The surface this binder covers is a largely helical, hydrophobic patch of leucine, methionine and phenylalanine, bordered by polar side chains and loops. It belongs to a YbaB/EbfC family nucleoid-associated protein from Mycolicibacterium. Every structure here, like the direction of every change in binding, is a computational prediction that no measurement has confirmed.

The target sequence: MSGPWDAPDDQNHSELDALDRYRPEDDGFTGAQEPPEPVFSVTNSAGTVTVTAYLNGEVQQVRLSPSVVSLTERELADEISAVATCASEKARAAQYGLMSALFRMQGQDFGTIREVLELRLQLPTPEKAAASEAALIARV

The starting design, an 82-residue minibinder: SRRREEIRELLELFFRRFVENFQEAVEEGDDEEVDEYINLWNLFLLAFGREPVLEAIEEDPELREDYEAFRAAERRYLRRRR

Predicted starting complex, target first:
């Protein structure tokens, strides 16, 4: 659905919007209710499996539609694993975007940013995560 | 640990200047920018874990000094805001 043009709008904008609104340690005016943590979701082409991950890449939730009963147990396990990998990668790509923004604000050069984030921390770029999600959807 | 060392390396690359810019935003009264910096810090804690980040800071005297400056500026902002 999102397609190749979705890099800024569907996936990356939604992730950045969630990050922009999150203020868990800010007190006073939010009252007792804090905004929910940023989350990142991926759904397979069939719409039968959705996995949601936290910003740190850990899985929050796995949601299955009733139509998964048409899959064998092995098929379902493989599909959940594939979708979860993409969801976690999407969250880790949001970490890449966060750190890239922080480093650029500090005047760090692009080579240093890329070396630390991609090579040392092995964070996926937003482009890599979008390509993985697109590949997941195309499998079906 | 490896995670804590990675966090320390990240902090060495951005934190000193981050705190300096934050302090400047507080002193200039640019509340929107101050809120943006606070939000970015909270997101960093969510991404890498509050406990490991604070432990990495505590283990490094220069990071501790910067963190204390950050918290002091945050307190000044919050008082002024209300």
């Amino acid at each position: 659905m999102s397609g190749p043009w979705d890099a800024p709008d569907d996936q990356n904008h939604s992730e950045l919007d969630a990050l922009d609104r999150y203020r868990p340690e800010d007190d006073g005016f939010t009252g007792a209710q804090e905004p929910p943590e940023p989350v990142f979701s991926v759904t397979n082409s069939a719409g039968t499996v959705t996995v949601t991950a936290y910003l740190n890449g850990e899985v929050q939730q796995v949601r299955l539609s009733p139509s998964v009963v048409s899959l064998t147990e092995r098929e379902l396990a493989d599909e959940i694993s594939a979708v979860a990998t993409c969801a976690s990668e999407k969250a880790r790509a949001a970490q890449y975007g966060l750190m890239s923004a922080l480093f650029r604000m500090q005047g760090q050069d692009f080579g240093t940013i890329r070396e630390v984030l991609e090579l040392r921390l092995q964070l996926p770029t937003p482009e890599k995560a979008a390509a993985s999600e697109a590949a997941l959807i195309a499998r079906v | 640990s490896r995670r804590r060392e990675e966090i320390r390396e990240l902090l060495e690359l951005f934190f000193r200047r981050f705190v300096e810019n934050f302090q400047e935003a507080v002193e200039e009264g640019d509340d929107e920018e101050v809120d943006e910096y606070i939000n970015l810090w909270n997101l960093f804690l969510l991404a890498f874990g509050r406990e490991p980040v604070l432990e990495a800071i505590e283990e490094d005297p220069e990071l501790r000094e910067d963190y204390e400056a950050f918290r002091a500026a945050e307190r000044r902002y919050l008082r002024r805001r209300r």

The binder meets the target mainly through its first two helices. On helix 1, L10 and F14 lie against the target's M99 and F103. On helix 2, L40 meets the target's L102 and M105, and A47 its L55 and Q95. Each mutant is made from, and compared with, the best design so far, called the parent sequence.

What happens with D35G+F48Y, both on helix 2? The mutant ranks far worse. Binder F48 rests against the target's M99, whereas tyrosine contacts and hydrogen-bonds to Q95 instead. The pose shifts, and binder F14 loses the target's F103. Position 35 has no steady contact either way, but glycine can destabilize a helix, so either edit could be responsible.

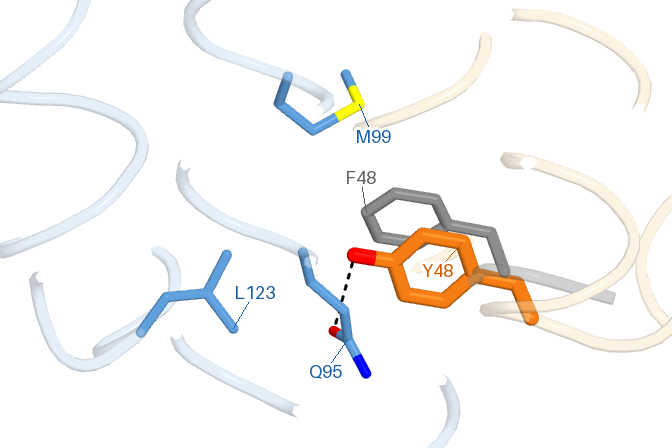
F48Y beside the target's Q95, M99 and L123, with the old side chain in gray, the new one in orange and target residues in blue. Dashes in these pictures mark polar contacts in a single prediction; only those that persist from model to model count as bonds in the text.

How does R17Y+N39D fare? It is expected to reduce affinity sharply. In the parent, R17 on helix 1 leans on the target's Q106, while N39 on helix 2 has no lasting contact. The mutant cannot be placed on the target with confidence, so we cannot tell whether the new ring or the new negative charge is at fault.

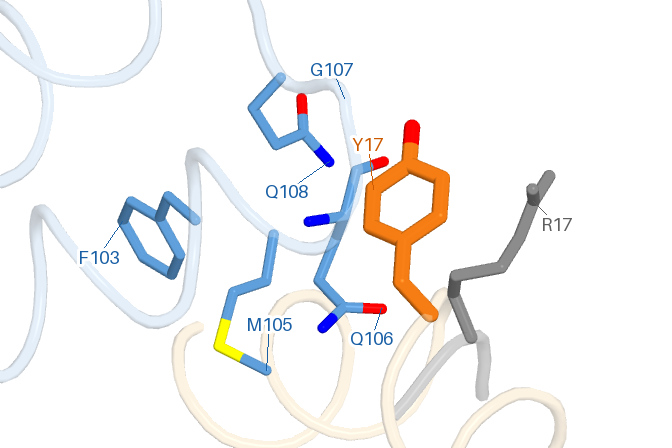
R17Y laid onto the parent's pose, near the target's F103, M105, Q106 and Q108.

What about R17W on its own? The modelled interaction gets much weaker. Tryptophan keeps the target's Q106 and adds M105, but the binder shifts. Helix 2 picks up the target loop from G28 to T30, while binder L10 and F14 both lose M99. A bulky ring here may cost more in the hydrophobic center than it gains at the edge.

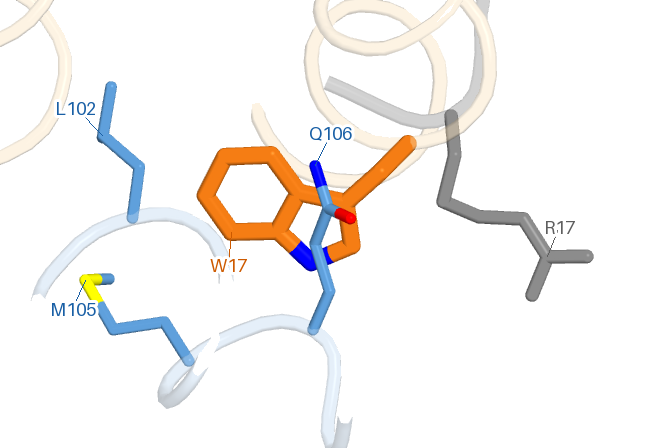
R17W by the target's L102, M105 and Q106, with the old binder laid onto the new pose.

What does E9L do on helix 1? It is expected to enhance affinity. The binder's glutamate forms a salt bridge with the target's R120; leucine gives that up and lies against the same arginine as the pose adjusts. Exposed salt bridges often contribute little because water competes for both charges, and arginine has a hydrocarbon stem that leucine can cover. That may explain the gain. E9L joins the parent sequence.

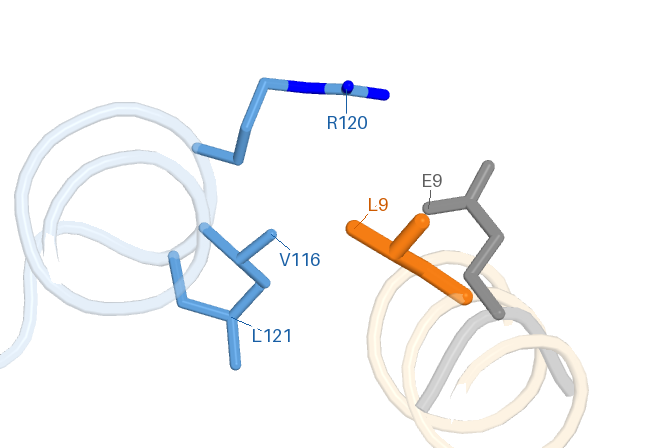
E9L next to the target's V116, R120 and L121.

How about A47V, on helix 2? This is computed to be highly unfavorable. The binder's alanine sits against the target's L55 and Q95, and with valine no reliable binding arrangement emerges. Valine adds two methyl groups close to the backbone, which suggests that the site has little room to spare.

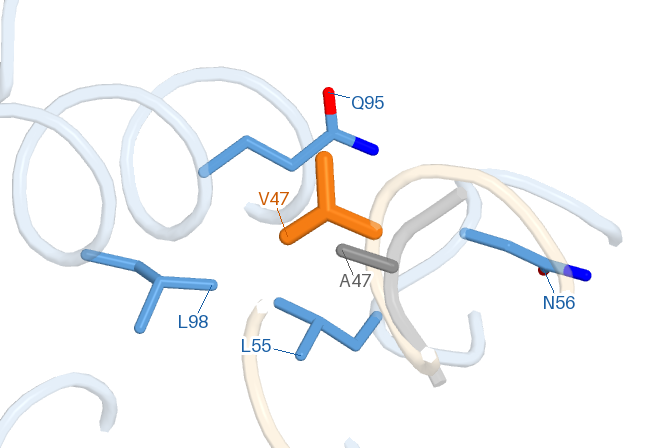
A47V laid onto the parent's pose, among the target's L55, N56, Q95 and L98.

Where does E6S+L78A leave the design? It ranks far below the parent. E6 on helix 1 touches the target's L121, which a short serine might not reach, and L78 on helix 4 has no steady target contact. The mutant's placement is too uncertain to supply new contacts or to single out either edit.

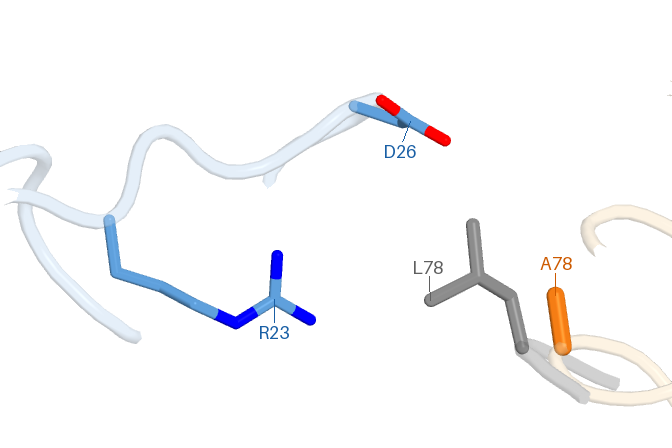
L78A laid onto the parent's pose, with the target's R23 and D26.

What would we expect of A47K+E74T? The mutant is expected to be a much weaker binder, and again its position on the target is unresolved. Lysine brings length and charge to the spot where alanine meets the target's L55 and Q95. Binder E74, on helix 4, has no lasting contact, so lysine is the likelier cause, although the pair does not prove it.

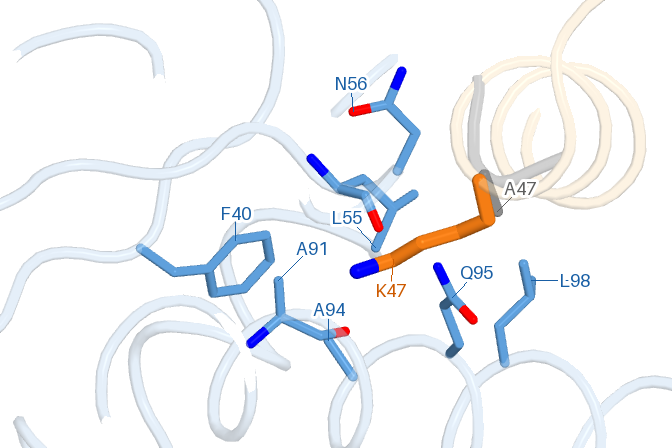
A47K laid onto the parent's pose, with target residues including L55, N56, Q95 and L98.

And L13V+A47T, one edit on each contacting helix? The modelled interaction weakens greatly, and the pose moves. At binder position 13, valine keeps the target's F103 and the backbone hydrogen bond to Q108 but loses V116. At 47, threonine keeps the target's Q95 but loses L55. Both new residues branch near the backbone, which helices tolerate poorly, and their effects cannot be separated here.

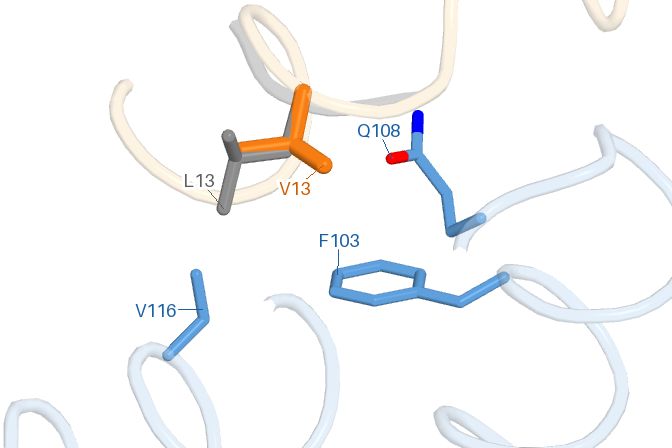
L13V by the target's F103, Q108 and V116, with the old binder laid onto the new pose.

What comes of L40I+L46V, on helix 2? The pair is computed to be strongly unfavorable. Isoleucine retains L40's contacts with the target's L102 and M105. Valine trades L46's current partners, the target's Y22 and E37, for L55, which binder L43 loses as the pose shifts. Both positions stay hydrophobic, so shape or helix preference probably matters.

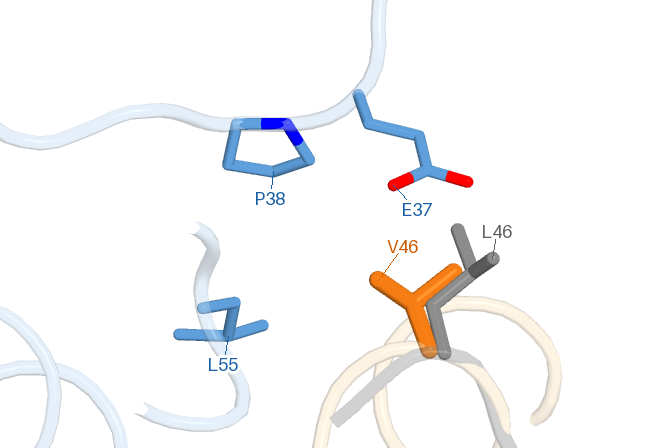
L46V near the target's E37, P38 and L55, with the old binder laid onto the new pose.

What does L46G do alone? It ranks much worse. Without a side chain, binder position 46 loses the target's Y22 and E37 and only grazes P38. The binder resettles and gains some contacts, including with the target's M105, but L43 loses L55 and A47 loses Q95. Leucine seems to help seat this end of helix 2.

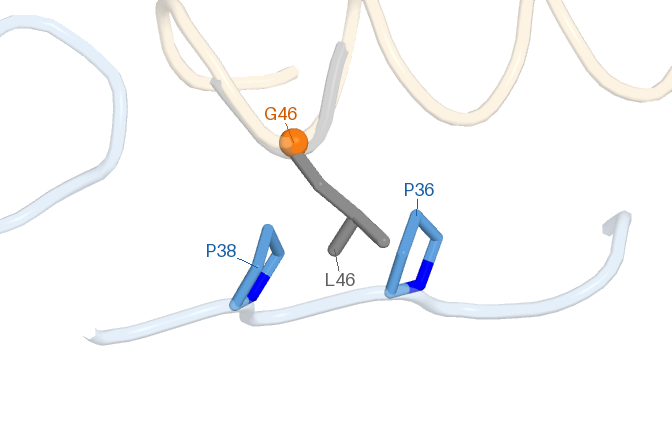
L46G near the target's P36 and P38, with the old binder laid onto the new pose.

How does L13G+N39Y compare? The mutant is expected to be a stronger binder. Glycine gives up L13's contacts with the target's F103 and V116 but keeps the hydrogen bond to Q108, which needs only backbone. In the parent, binder N39 hydrogen-bonds to the backbone of the target's Y22; tyrosine bonds to the backbone of L19 instead and lies against R23 and P24.

In the shifted pose, binder E36 gains a salt bridge with the target's R23, N42 reaches P35 and F48 reaches Q95, although L43 loses L55. Tyrosine's broad ring and polar tip offer a plausible explanation, but neither edit is tested alone. Both join E9L in the parent sequence.

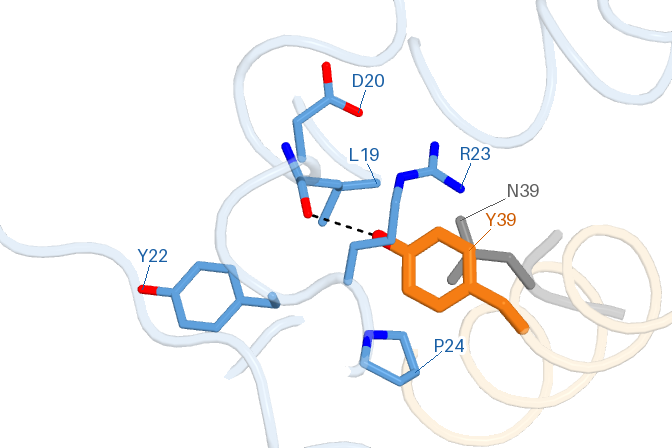
N39Y among the target's L19, D20, Y22, R23 and P24.

What is the effect of E6M+L10I, on helix 1? A large drop in affinity is expected. Methionine touches the target's L121 just as glutamate does, while isoleucine keeps L121 but loses L10's contact with M99. Binder L9 also loses the target's V116, and F48 loses Q95. The different shape at position 10 may matter, though the methionine cannot be cleared.

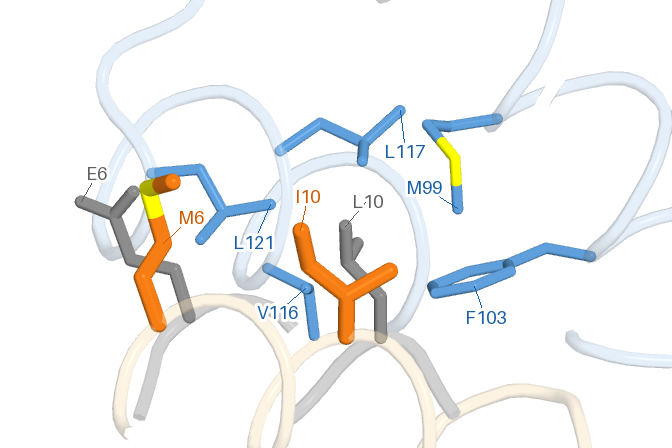
L10I and E6M with the target's M99, F103, V116, L117 and L121.

What about E6F+D30W? This mutant ranks worse. Phenylalanine takes over the binder's contact with the target's L121 without finding another partner, and binder L9 loses V116. Position 30, in a binder loop, has no steady target contact before or after. The added hydrophobic bulk seems to buy nothing, though either edit could carry the cost.

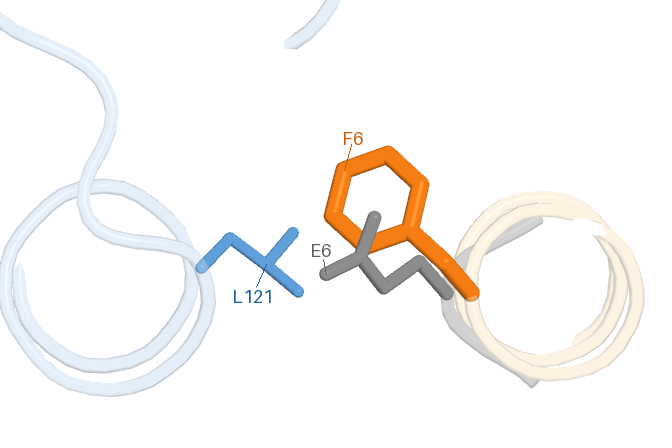
E6F beside the target's L121.

How does L10F fare by itself? It is computed to be very unfavorable. Phenylalanine touches the target's M99 and L121, as leucine does, and the one contact lost is between binder F48 and the target's Q95. The contacts do not explain so large an effect; the site may simply fit leucine's shape better.

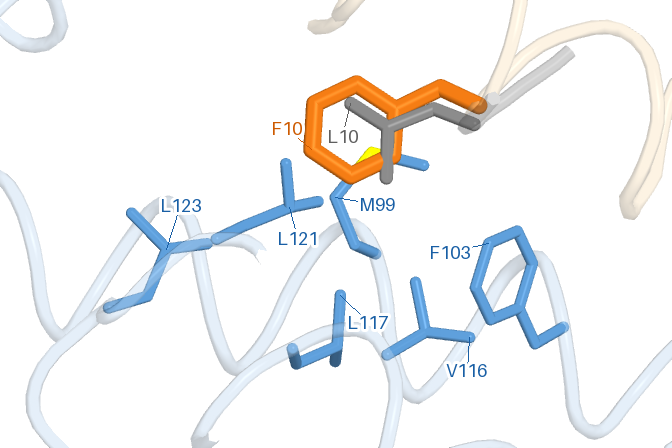
L10F among target residues including M99, F103, L117 and L121.

What happens with A47T alone? The modelled interaction gets far weaker. Threonine still meets the target's L55 and Q95, but the binder moves and its neighboring F48 loses Q95. As with valine, a branched side chain here appears to disturb a close fit.

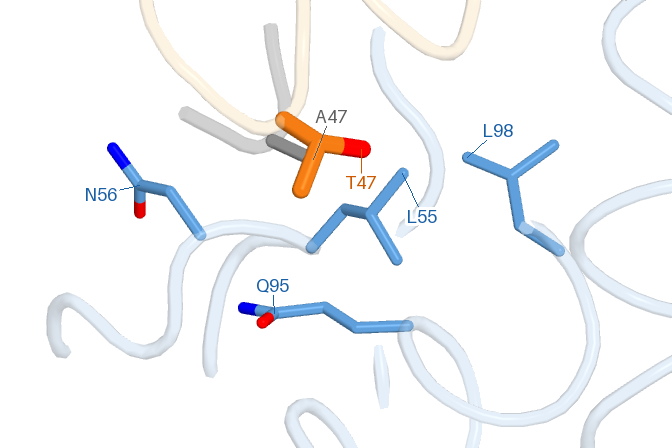
A47T among the target's L55, N56, Q95 and L98.

And what of E36T+A47G? The pair is expected to reduce affinity greatly. Threonine removes binder E36's salt bridge with the target's R23. Glycine replaces alanine's contacts with the target's L55 and Q95 by a backbone hydrogen bond to Q95. The binder slides into contact with the target's F29 and T30, and Y39 loses R23 and P24. Either the missing charge or the missing methyl group could account for the result.

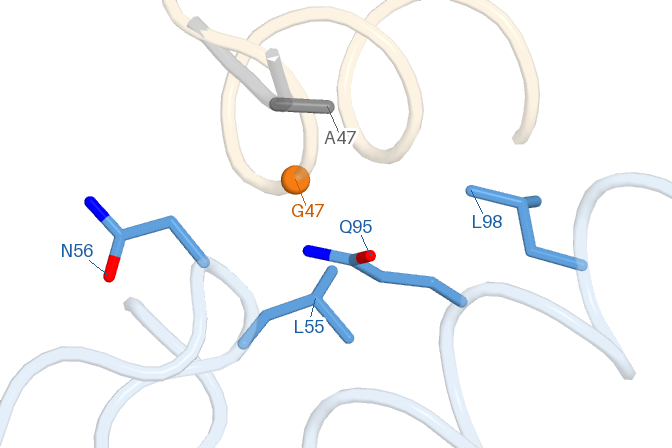
A47G with the target's L55, N56, Q95 and L98.

What does Y37R+L40I do on helix 2? It ranks far worse. In the parent, binder Y37 and L40 both cover the target's M105. In the mutant's altered pose, arginine only brushes it and isoleucine keeps just L102. Uncovering that methionine is a plausible cost, but it cannot be assigned to one edit.

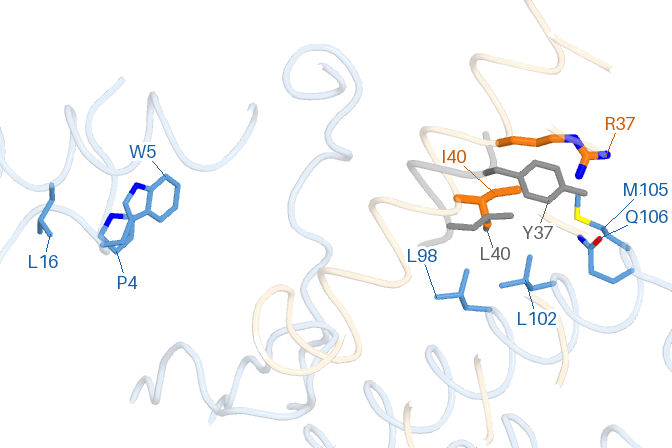
L40I and Y37R with target residues including L98, L102, M105 and Q106.

The best design overall carries E9L+L13G+N39Y. It ranks far better than the starting design, and its interface is predicted with confidence.

Its sequence: SRRREEIRLLLEGFFRRFVENFQEAVEEGDDEEVDEYIYLWNLFLLAFGREPVLEAIEEDPELREDYEAFRAAERRYLRRRR

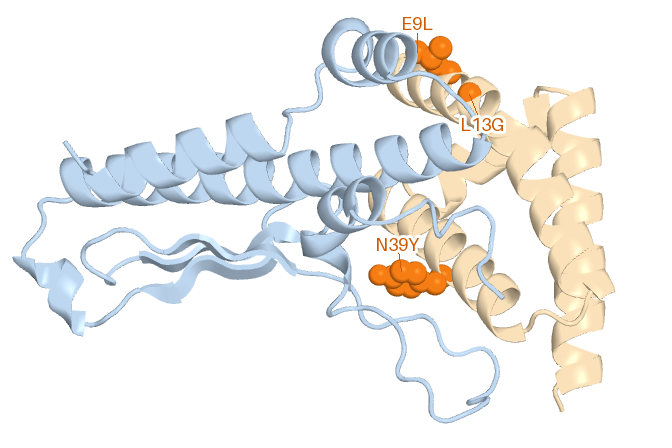
The whole final complex, with the target in pale blue, the binder in pale orange and the side chains that differ from the start as orange spheres.

So what does this target want from a binder? The predictions favor well-fitted hydrophobic side chains over its central patch: binder L10, F14, F18, L40, L43, F44 and F48 cover the target's L98, M99, L102, F103 and L121, with Y37 helping to cover M105. Of these, only position 10 is edited alone, and there leucine is favored over phenylalanine. Position 47 appears to need alanine against the target's L55 and Q95, since every mutant that changes it ranks far worse, and leucine is the best residue tried at 46.

At the edges, the predictions favor leucine at binder position 9, against the target's V116, R120 and L121. They also favor tyrosine at 39, along the target's L19, R23 and P24, paired with glycine at 13, whose backbone bonds to Q108. The best design also has binder E36 paired with the target's R23, and R17 and N21 against Q106. The changes to avoid are rings at 10 or 17, extra bulk at 47 and glycine at 46, and, less certainly, bulky hydrophobic residues at 6 and isoleucine in place of the central leucines.